The target is the nucleoside diphosphate kinase regulator from Hymenobacter.

Target sequence: MKSTPSTSGPIYITKVDYQHLLELVRLERQQTGNRVVEGLERELRRAEMVESYDVLPDVVTMNSRVRLRNAANNSTLEITLVYPRHADIKASKISILAPVATAVLGCRPGDTVVWPMPKGEATYLVEAVLHQPEANGDMVS

Starting minibinder: MEYIYDKSKSKEENIVDLVEFLIKNGKKELAIEFSAVMILEEKNEELTDKLIELLKKKYGKNILKRLNYGSYPYYPTEEEKKIIDKFYDEYEKQ

Predicted starting complex, target first:
């Protein structure tokens, strides 16, 4: 089984999100340890930075809401990617440190991600970006 | 003790049963991970409140922070995968 949340290729991250995510990684490594941030740090190394005004409206950015479709059983999952202090599982606001959020950051509809789950390795299709702050004029994470 | 899906119960009751089984058998991380997945997939407020209550009762108030931060990568053992497979074999028929 491949252990990574995303297999390869660049992802697209706004310059603002990238700077905030690097700071998050630095602080969380200090407070909690390397394992918590390994996945996110790996994805950030592959990132292609874009300006917020240049990010395409279907890129999954911080605070975006995304619909994912499970390839095996066709069920859907809707999550909003948030910074940890705003996480609320009851509202499907998932910390960027969580594997599923890390895996979809910077992706676009049509991309697939693979992530280990309790029932085994799951493949999800990024089906739609339901809300992207940048597309609605919000250029700040 | 072996996990068994009870076809006479609702899927929600079976989810709770599995989480209770995992807690009882010292499978803390799997109990948390499975609960998080069910909370997100089932979109059922009553189930969500029950699962959070169970986890808080056993693991304390800080479990909510753990659930809210999401799970870190967890790779079930082969034994754990067998337990989960028994659940999903029946759950996915519904």

All structures here are modeled, so every effect on binding is a prediction rather than a measurement.

Problem: Binder loop residue K43 grazes target T76, while P73, in another loop, rests on target P99. Is K43Q/P73I predicted to improve on the starting design?

Solution: Yes, it is a predicted improvement, and both edits carry forward. Q43 lies against target L77 and hydrogen-bonds to S92 and the E78 backbone. I73 reaches target P116 as well as P99. An amide suited to the strand's edge and a larger nonpolar surface may both help.

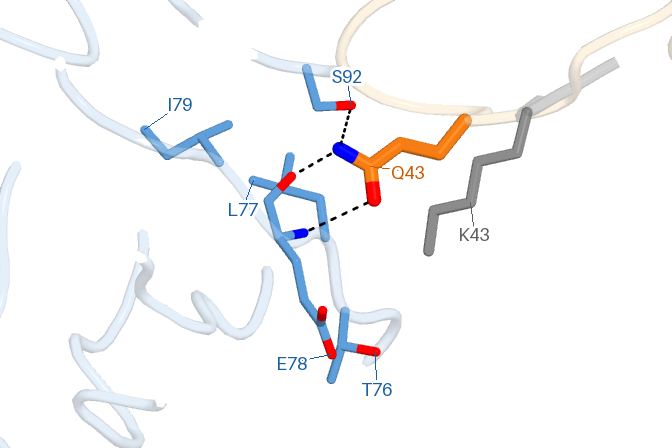
K43Q near target L77, E78 and S92, with the old side chain gray, the new one orange and target residues blue. Only one of the repeated predictions is pictured each time, with dashes for its possible hydrogen bonds; the discussion ignores those that don't recur across predictions.

Problem: Binder loop residue Y75 brushes target M1, and Y88 in helix 5 leans on target K119. Could Y75V/Y88H boost predicted affinity?

Solution: No, predicted binding stays about level, so the running best stands. V75 has no lasting contact, and H88 still meets target K119. Y75 probably contributes little, and another ring seems acceptable at 88.

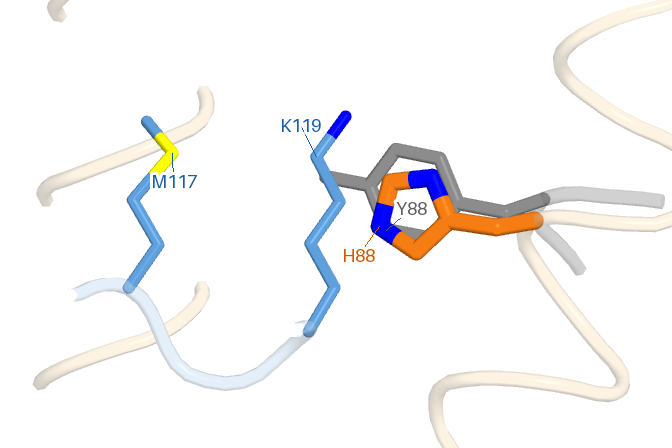
Y88H beside target M117 and K119.

Problem: Binder loop residue G70 forms a backbone-to-backbone hydrogen bond with target A98, and Y88 lies against target K119. Does G70I/Y88D compromise predicted binding?

Solution: Yes, severely, in the model. I70 only skims target A98 and P99, and neighboring binder Y69 loses its backbone bond to target S95. D88 gains a salt bridge to target K119, evidently too little to compensate. The loop may need glycine's small size to approach closely.

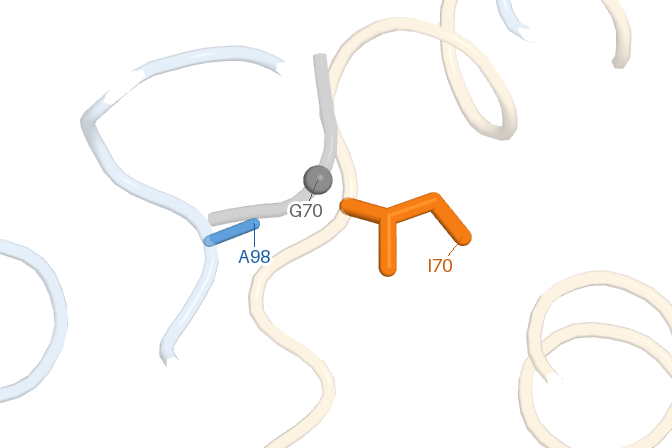
G70I beside target A98.

Problem: Binder E41 in helix 2 hydrogen-bonds to target Y124, and I84 in helix 5 sits against target P118 and K119. Is predicted binding stronger or weaker with E41N/I84M?

Solution: Weaker. N41 makes only glancing contact with target L77, M117 and Y124, as M84 does with P118. Asparagine may be too short to keep the hydrogen bond, though both positions loosen.

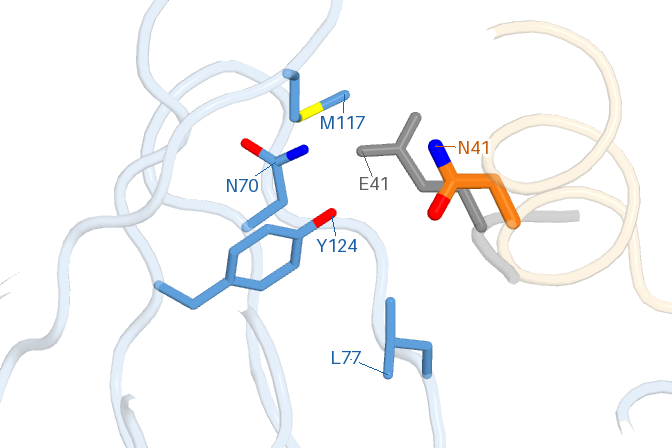
E41N near target L77, M117 and Y124.

Problem: Binder M1 has no lasting target contact, and E33 in helix 2 touches target P118. Does M1N/E33W gain or lose predicted affinity compared with the running best?

Solution: It gains predicted affinity, and both edits join the running best. W33 spreads across target P116, M117 and P118, a nonpolar stretch suited to a broad ring. N1 makes no steady contact, so tryptophan is the likelier cause, though it is not tested alone.

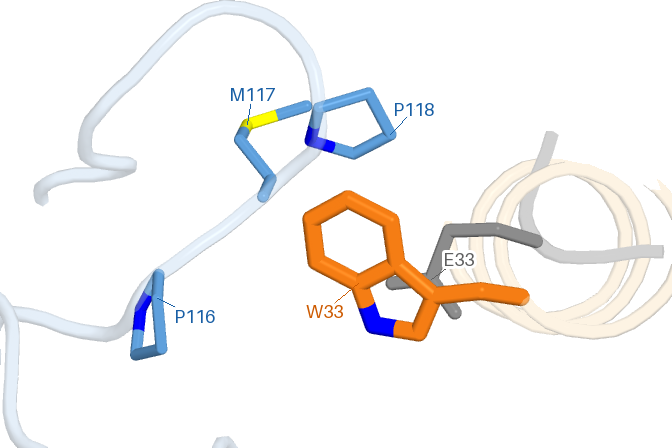
E33W beside target P116, M117 and P118.

Problem: Binder L67 in helix 4 contacts target I89, while I73 now has no steady partner. Is L67F/I73Y predicted to improve on the running best?

Solution: No, it is a large predicted step backward. F67 keeps target I89, and Y73 reaches V36 and P99. However, binder L40 and Q43 both leave target L77, and L40 also leaves V100. The added bulk may unseat helix 2.

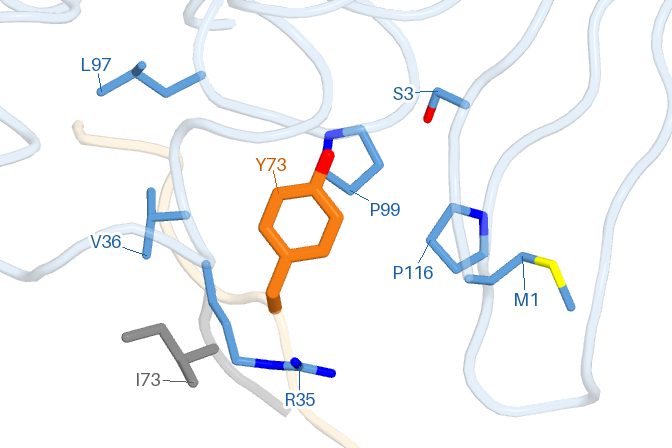
I73Y near target V36, P99 and P116.

Problem: Binder G70 bonds to the backbone of target A98, and its loop neighbor S71 hydrogen-bonds to target E28. Could G70V/S71A boost predicted affinity?

Solution: No, it is predicted to reduce binding sharply. V70 just grazes target L97, A71 has no stable contact, and binder Y69 loses target S95 and L97. Alanine lacks serine's hydroxyl, and a branched residue at 70 again seems to crowd the loop.

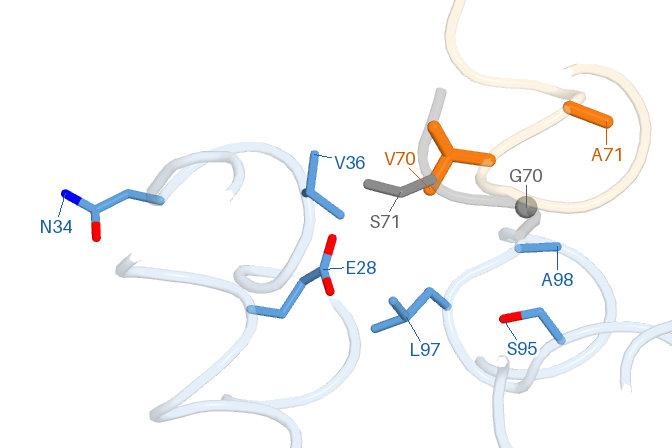
G70V/S71A near target E28, L97 and A98.

Problem: Binder F34 in helix 2 brushes target P118, and E92 in helix 5 forms a salt bridge with target K119. Does F34Y/E92K compromise predicted binding?

Solution: Yes, predicted binding falls steeply. Y34 settles against target P118, but K92 puts a positive charge beside target K119, and binder G70 loses its backbone bond. Trading attraction for repulsion is the most plausible cause.

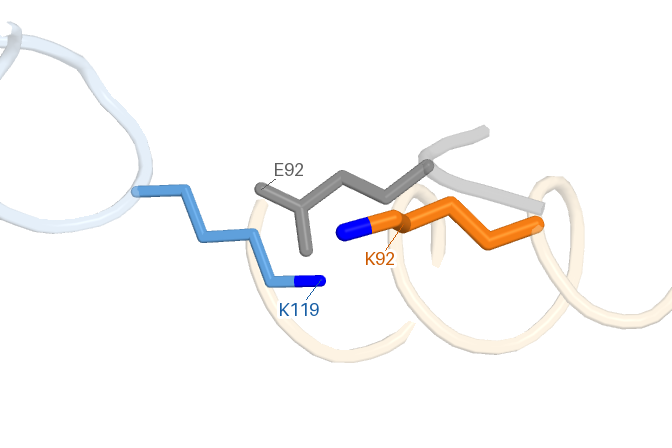
E92K beside target K119, with the old binder overlaid on the new pose.

Problem: Binder A36 in helix 2 lightly touches target I89, and Y88 now covers target M117 and K119. Is predicted binding stronger or weaker with A36G/Y88R?

Solution: Much weaker. G36 and R88 only skim those partners, the binder shifts, and its W33 and V37 come off target M117. Glycine may destabilize the helix, while arginine replaces a ring with a positive charge near a lysine.

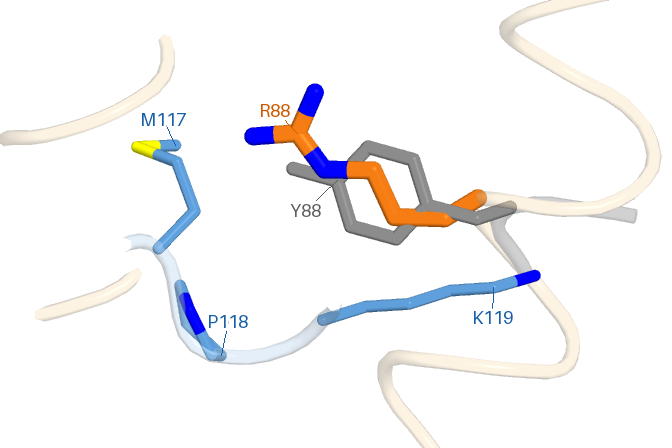
Y88R near target M117, P118 and K119.

Problem: Binder A36 brushes target I89, while L40, also in helix 2, nestles among target L77, V100 and W115. Does A36L/L40F gain or lose predicted affinity?

Solution: It loses a great deal of predicted affinity. L36 still hardly reaches target I89, and F40 keeps V100 and W115 but misses L77. A rigid ring may fit this hydrophobic patch poorly, or leucine may be too large at 36.

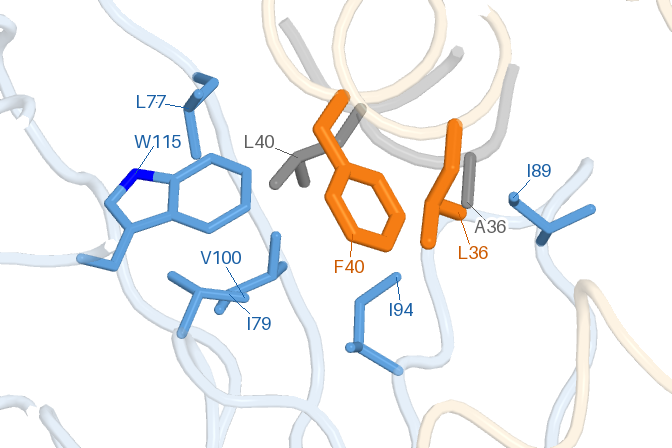
A36L/L40F near target L77, I89, V100 and W115.

Problem: Binder E41 hydrogen-bonds to target Y124, and I84 rests on target P118 and K119. Is E41F/I84M predicted to improve on the running best?

Solution: No, the two are roughly equal in the model, and neither edit is kept. F41 lies on target L77, W115 and M117, while M84 retains only P118. Since E41N fares worse alongside the same I84M, albeit in an earlier design, nonpolar contact may offset the lost hydrogen bond.

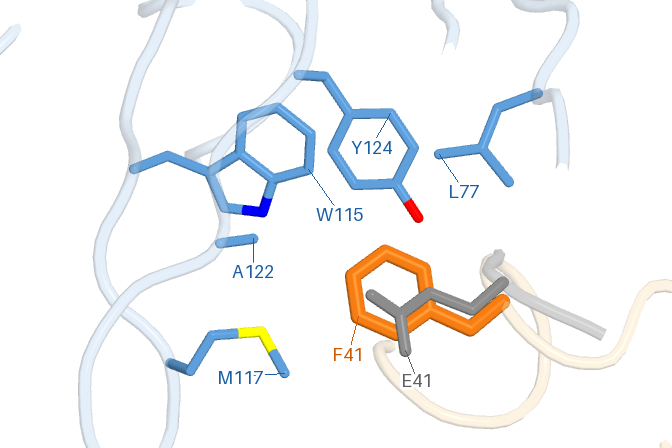
E41F near target L77, W115, M117 and Y124.

Problem: Binder I39 in helix 2 meets target I89, and Q43 meets target L77. Could I39N/Q43Y boost predicted affinity?

Solution: No, it is expected to weaken binding greatly. Y43 contacts target L77 and E78 and bonds to the E78 backbone, while N39 stays against I89. Binder E41 and Y69 each lose a hydrogen bond. A polar amide probably suits the hydrophobic target I89 poorly, though tyrosine's bulk could also matter.

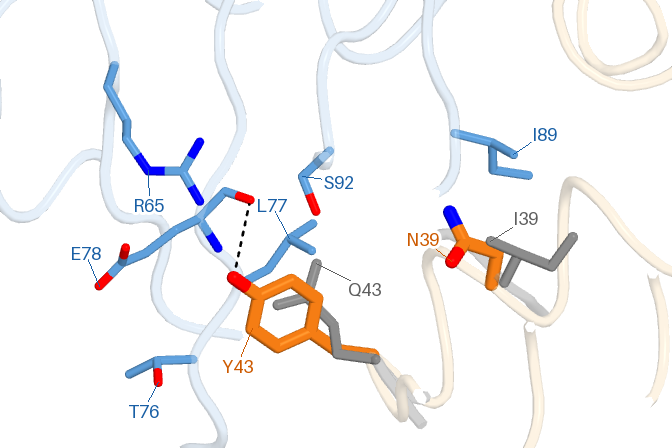
I39N/Q43Y near target L77, E78 and I89.

Problem: Binder N68 in helix 4 sits against target A87 and D88 and hydrogen-bonds to the I89 backbone, while I73 has no steady contact. Does N68F/I73S compromise predicted binding?

Solution: Yes, the predicted loss is large. F68 touches only target I89, and S73 grazes R35. Binder Y69 and G70 also lose their backbone bonds. Phenylalanine cannot replace the amide's hydrogen bond, which may hold this whole segment in place.

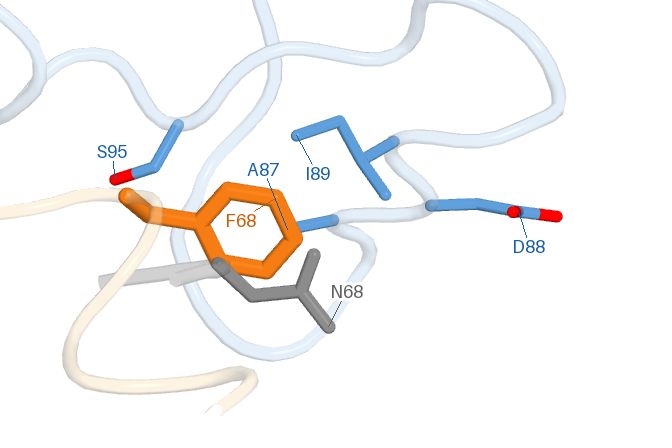
N68F near target A87, D88 and I89, with the old binder overlaid on the new pose.

Problem: Binder L40 contacts target L77, V100 and W115, and N68 bonds to the backbone of target I89. Is predicted binding stronger or weaker with L40M/N68I?

Solution: Far weaker. M40 keeps only target V100, and I68 touches A87 and I89 without a hydrogen bond. Both edits echo earlier mutants, suggesting that leucine's shape at 40 and the amide at 68 matter more than hydrophobicity alone.

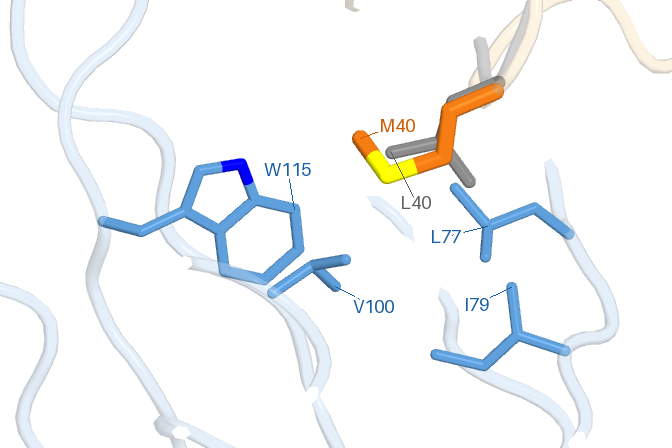
L40M near target L77, V100 and W115.

Problem: Binder G70 and S71 hydrogen-bond to target A98 and E28, respectively. Does G70S/S71N gain or lose predicted affinity?

Solution: It loses predicted affinity. S70 brushes target S95 and N71 lies against L97, with neither hydrogen bond retained. Even a small side chain at 70 may disturb the loop, although the edit at 71 could share the blame.

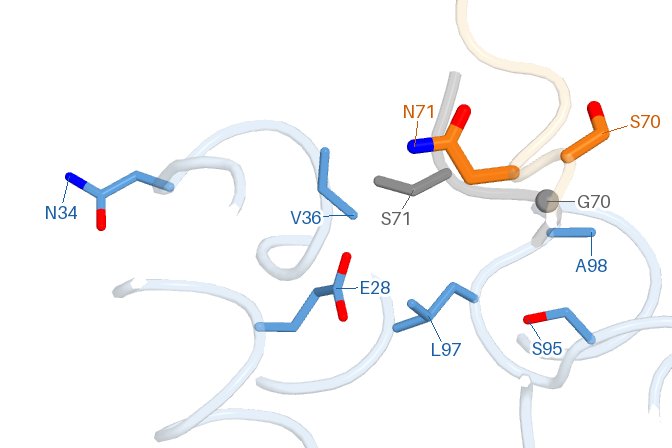
G70S/S71N near target E28, S95, L97 and A98.

Problem: Binder Y69 in helix 4 contacts target E28, P84 and L97, hydrogen-bonding to E28 and, through its backbone, to S95. I73 has no steady partner. Is Y69D/I73E predicted to improve on the running best?

Solution: No, it is a predicted step backward. E73 reaches target P116, but D69 only skims S95 and L97, and binder G70 loses its bond to target A98. Aspartate is probably too short to replace the ring, and its charge ill suits target E28.

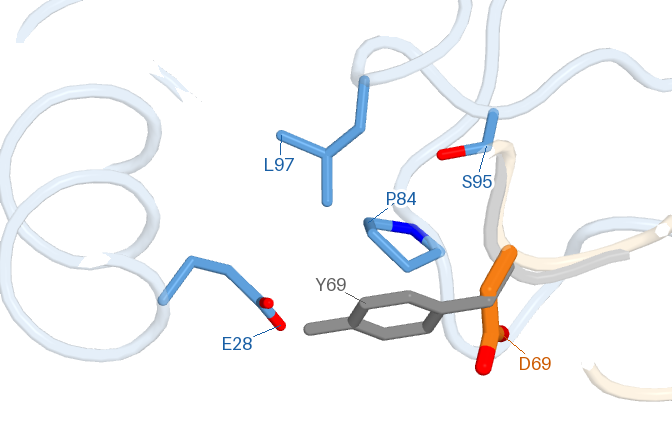
Y69D near target E28, P84, S95 and L97.

Problem: Binder Q43 rests on target L77, and S71 hydrogen-bonds to target E28. Could Q43N/S71P boost predicted affinity?

Solution: No, it is predicted to reduce binding. N43 has no lasting contact, P71 grazes target A98 and P99, and binder Y69 also lets go of target E28. Asparagine may lack the reach, and proline cannot donate a hydrogen bond.

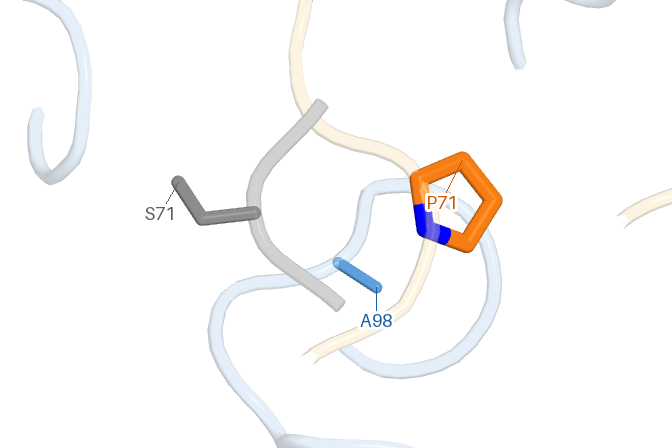
S71P beside target A98, with the old binder overlaid on the new pose.

The best design overall carries M1N/E33W/K43Q/P73I. It is predicted to bind far better than the start, with a confidently modeled interface.

Final sequence: NEYIYDKSKSKEENIVDLVEFLIKNGKKELAIWFSAVMILEEQNEELTDKLIELLKKKYGKNILKRLNYGSYIYYPTEEEKKIIDKFYDEYEKQ

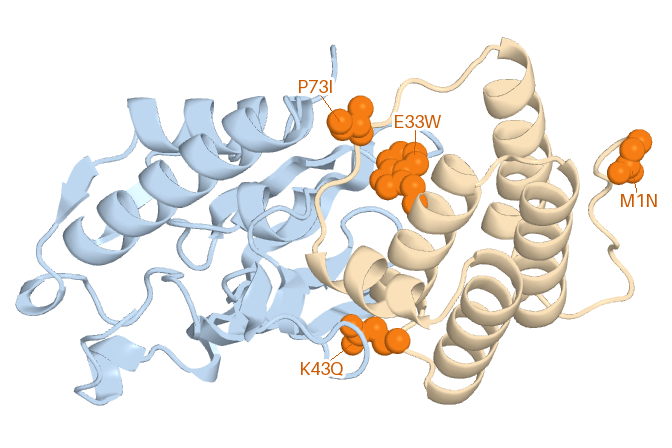
The final complex, with the target pale blue, the binder pale orange and side chains that differ from the start as orange spheres.

The predictions favor well-fitted nonpolar side chains along binder helix 2: tryptophan at 33 and valine at 37 over target M117 and P118, isoleucine at 39 against I89, and leucine at 40 among L77, V100 and W115. Position 41 appears to accept glutamate or phenylalanine, and glutamine suits 43.

They also favor keeping binder N68, Y69, G70 and S71, which hydrogen-bond to target I89, S95, A98 and E28. Around target K119, they favor isoleucine at binder position 84, a ring at 88 and an acid at 92, while binder D49 pairs with target K90.

Because edits come in pairs, individual effects remain inferences. With that caution, the predictions argue against any side chain at 70, nonpolar replacements at 68, losing the hydroxyl at 71, reshaping L40, and placing positive charge near target K119.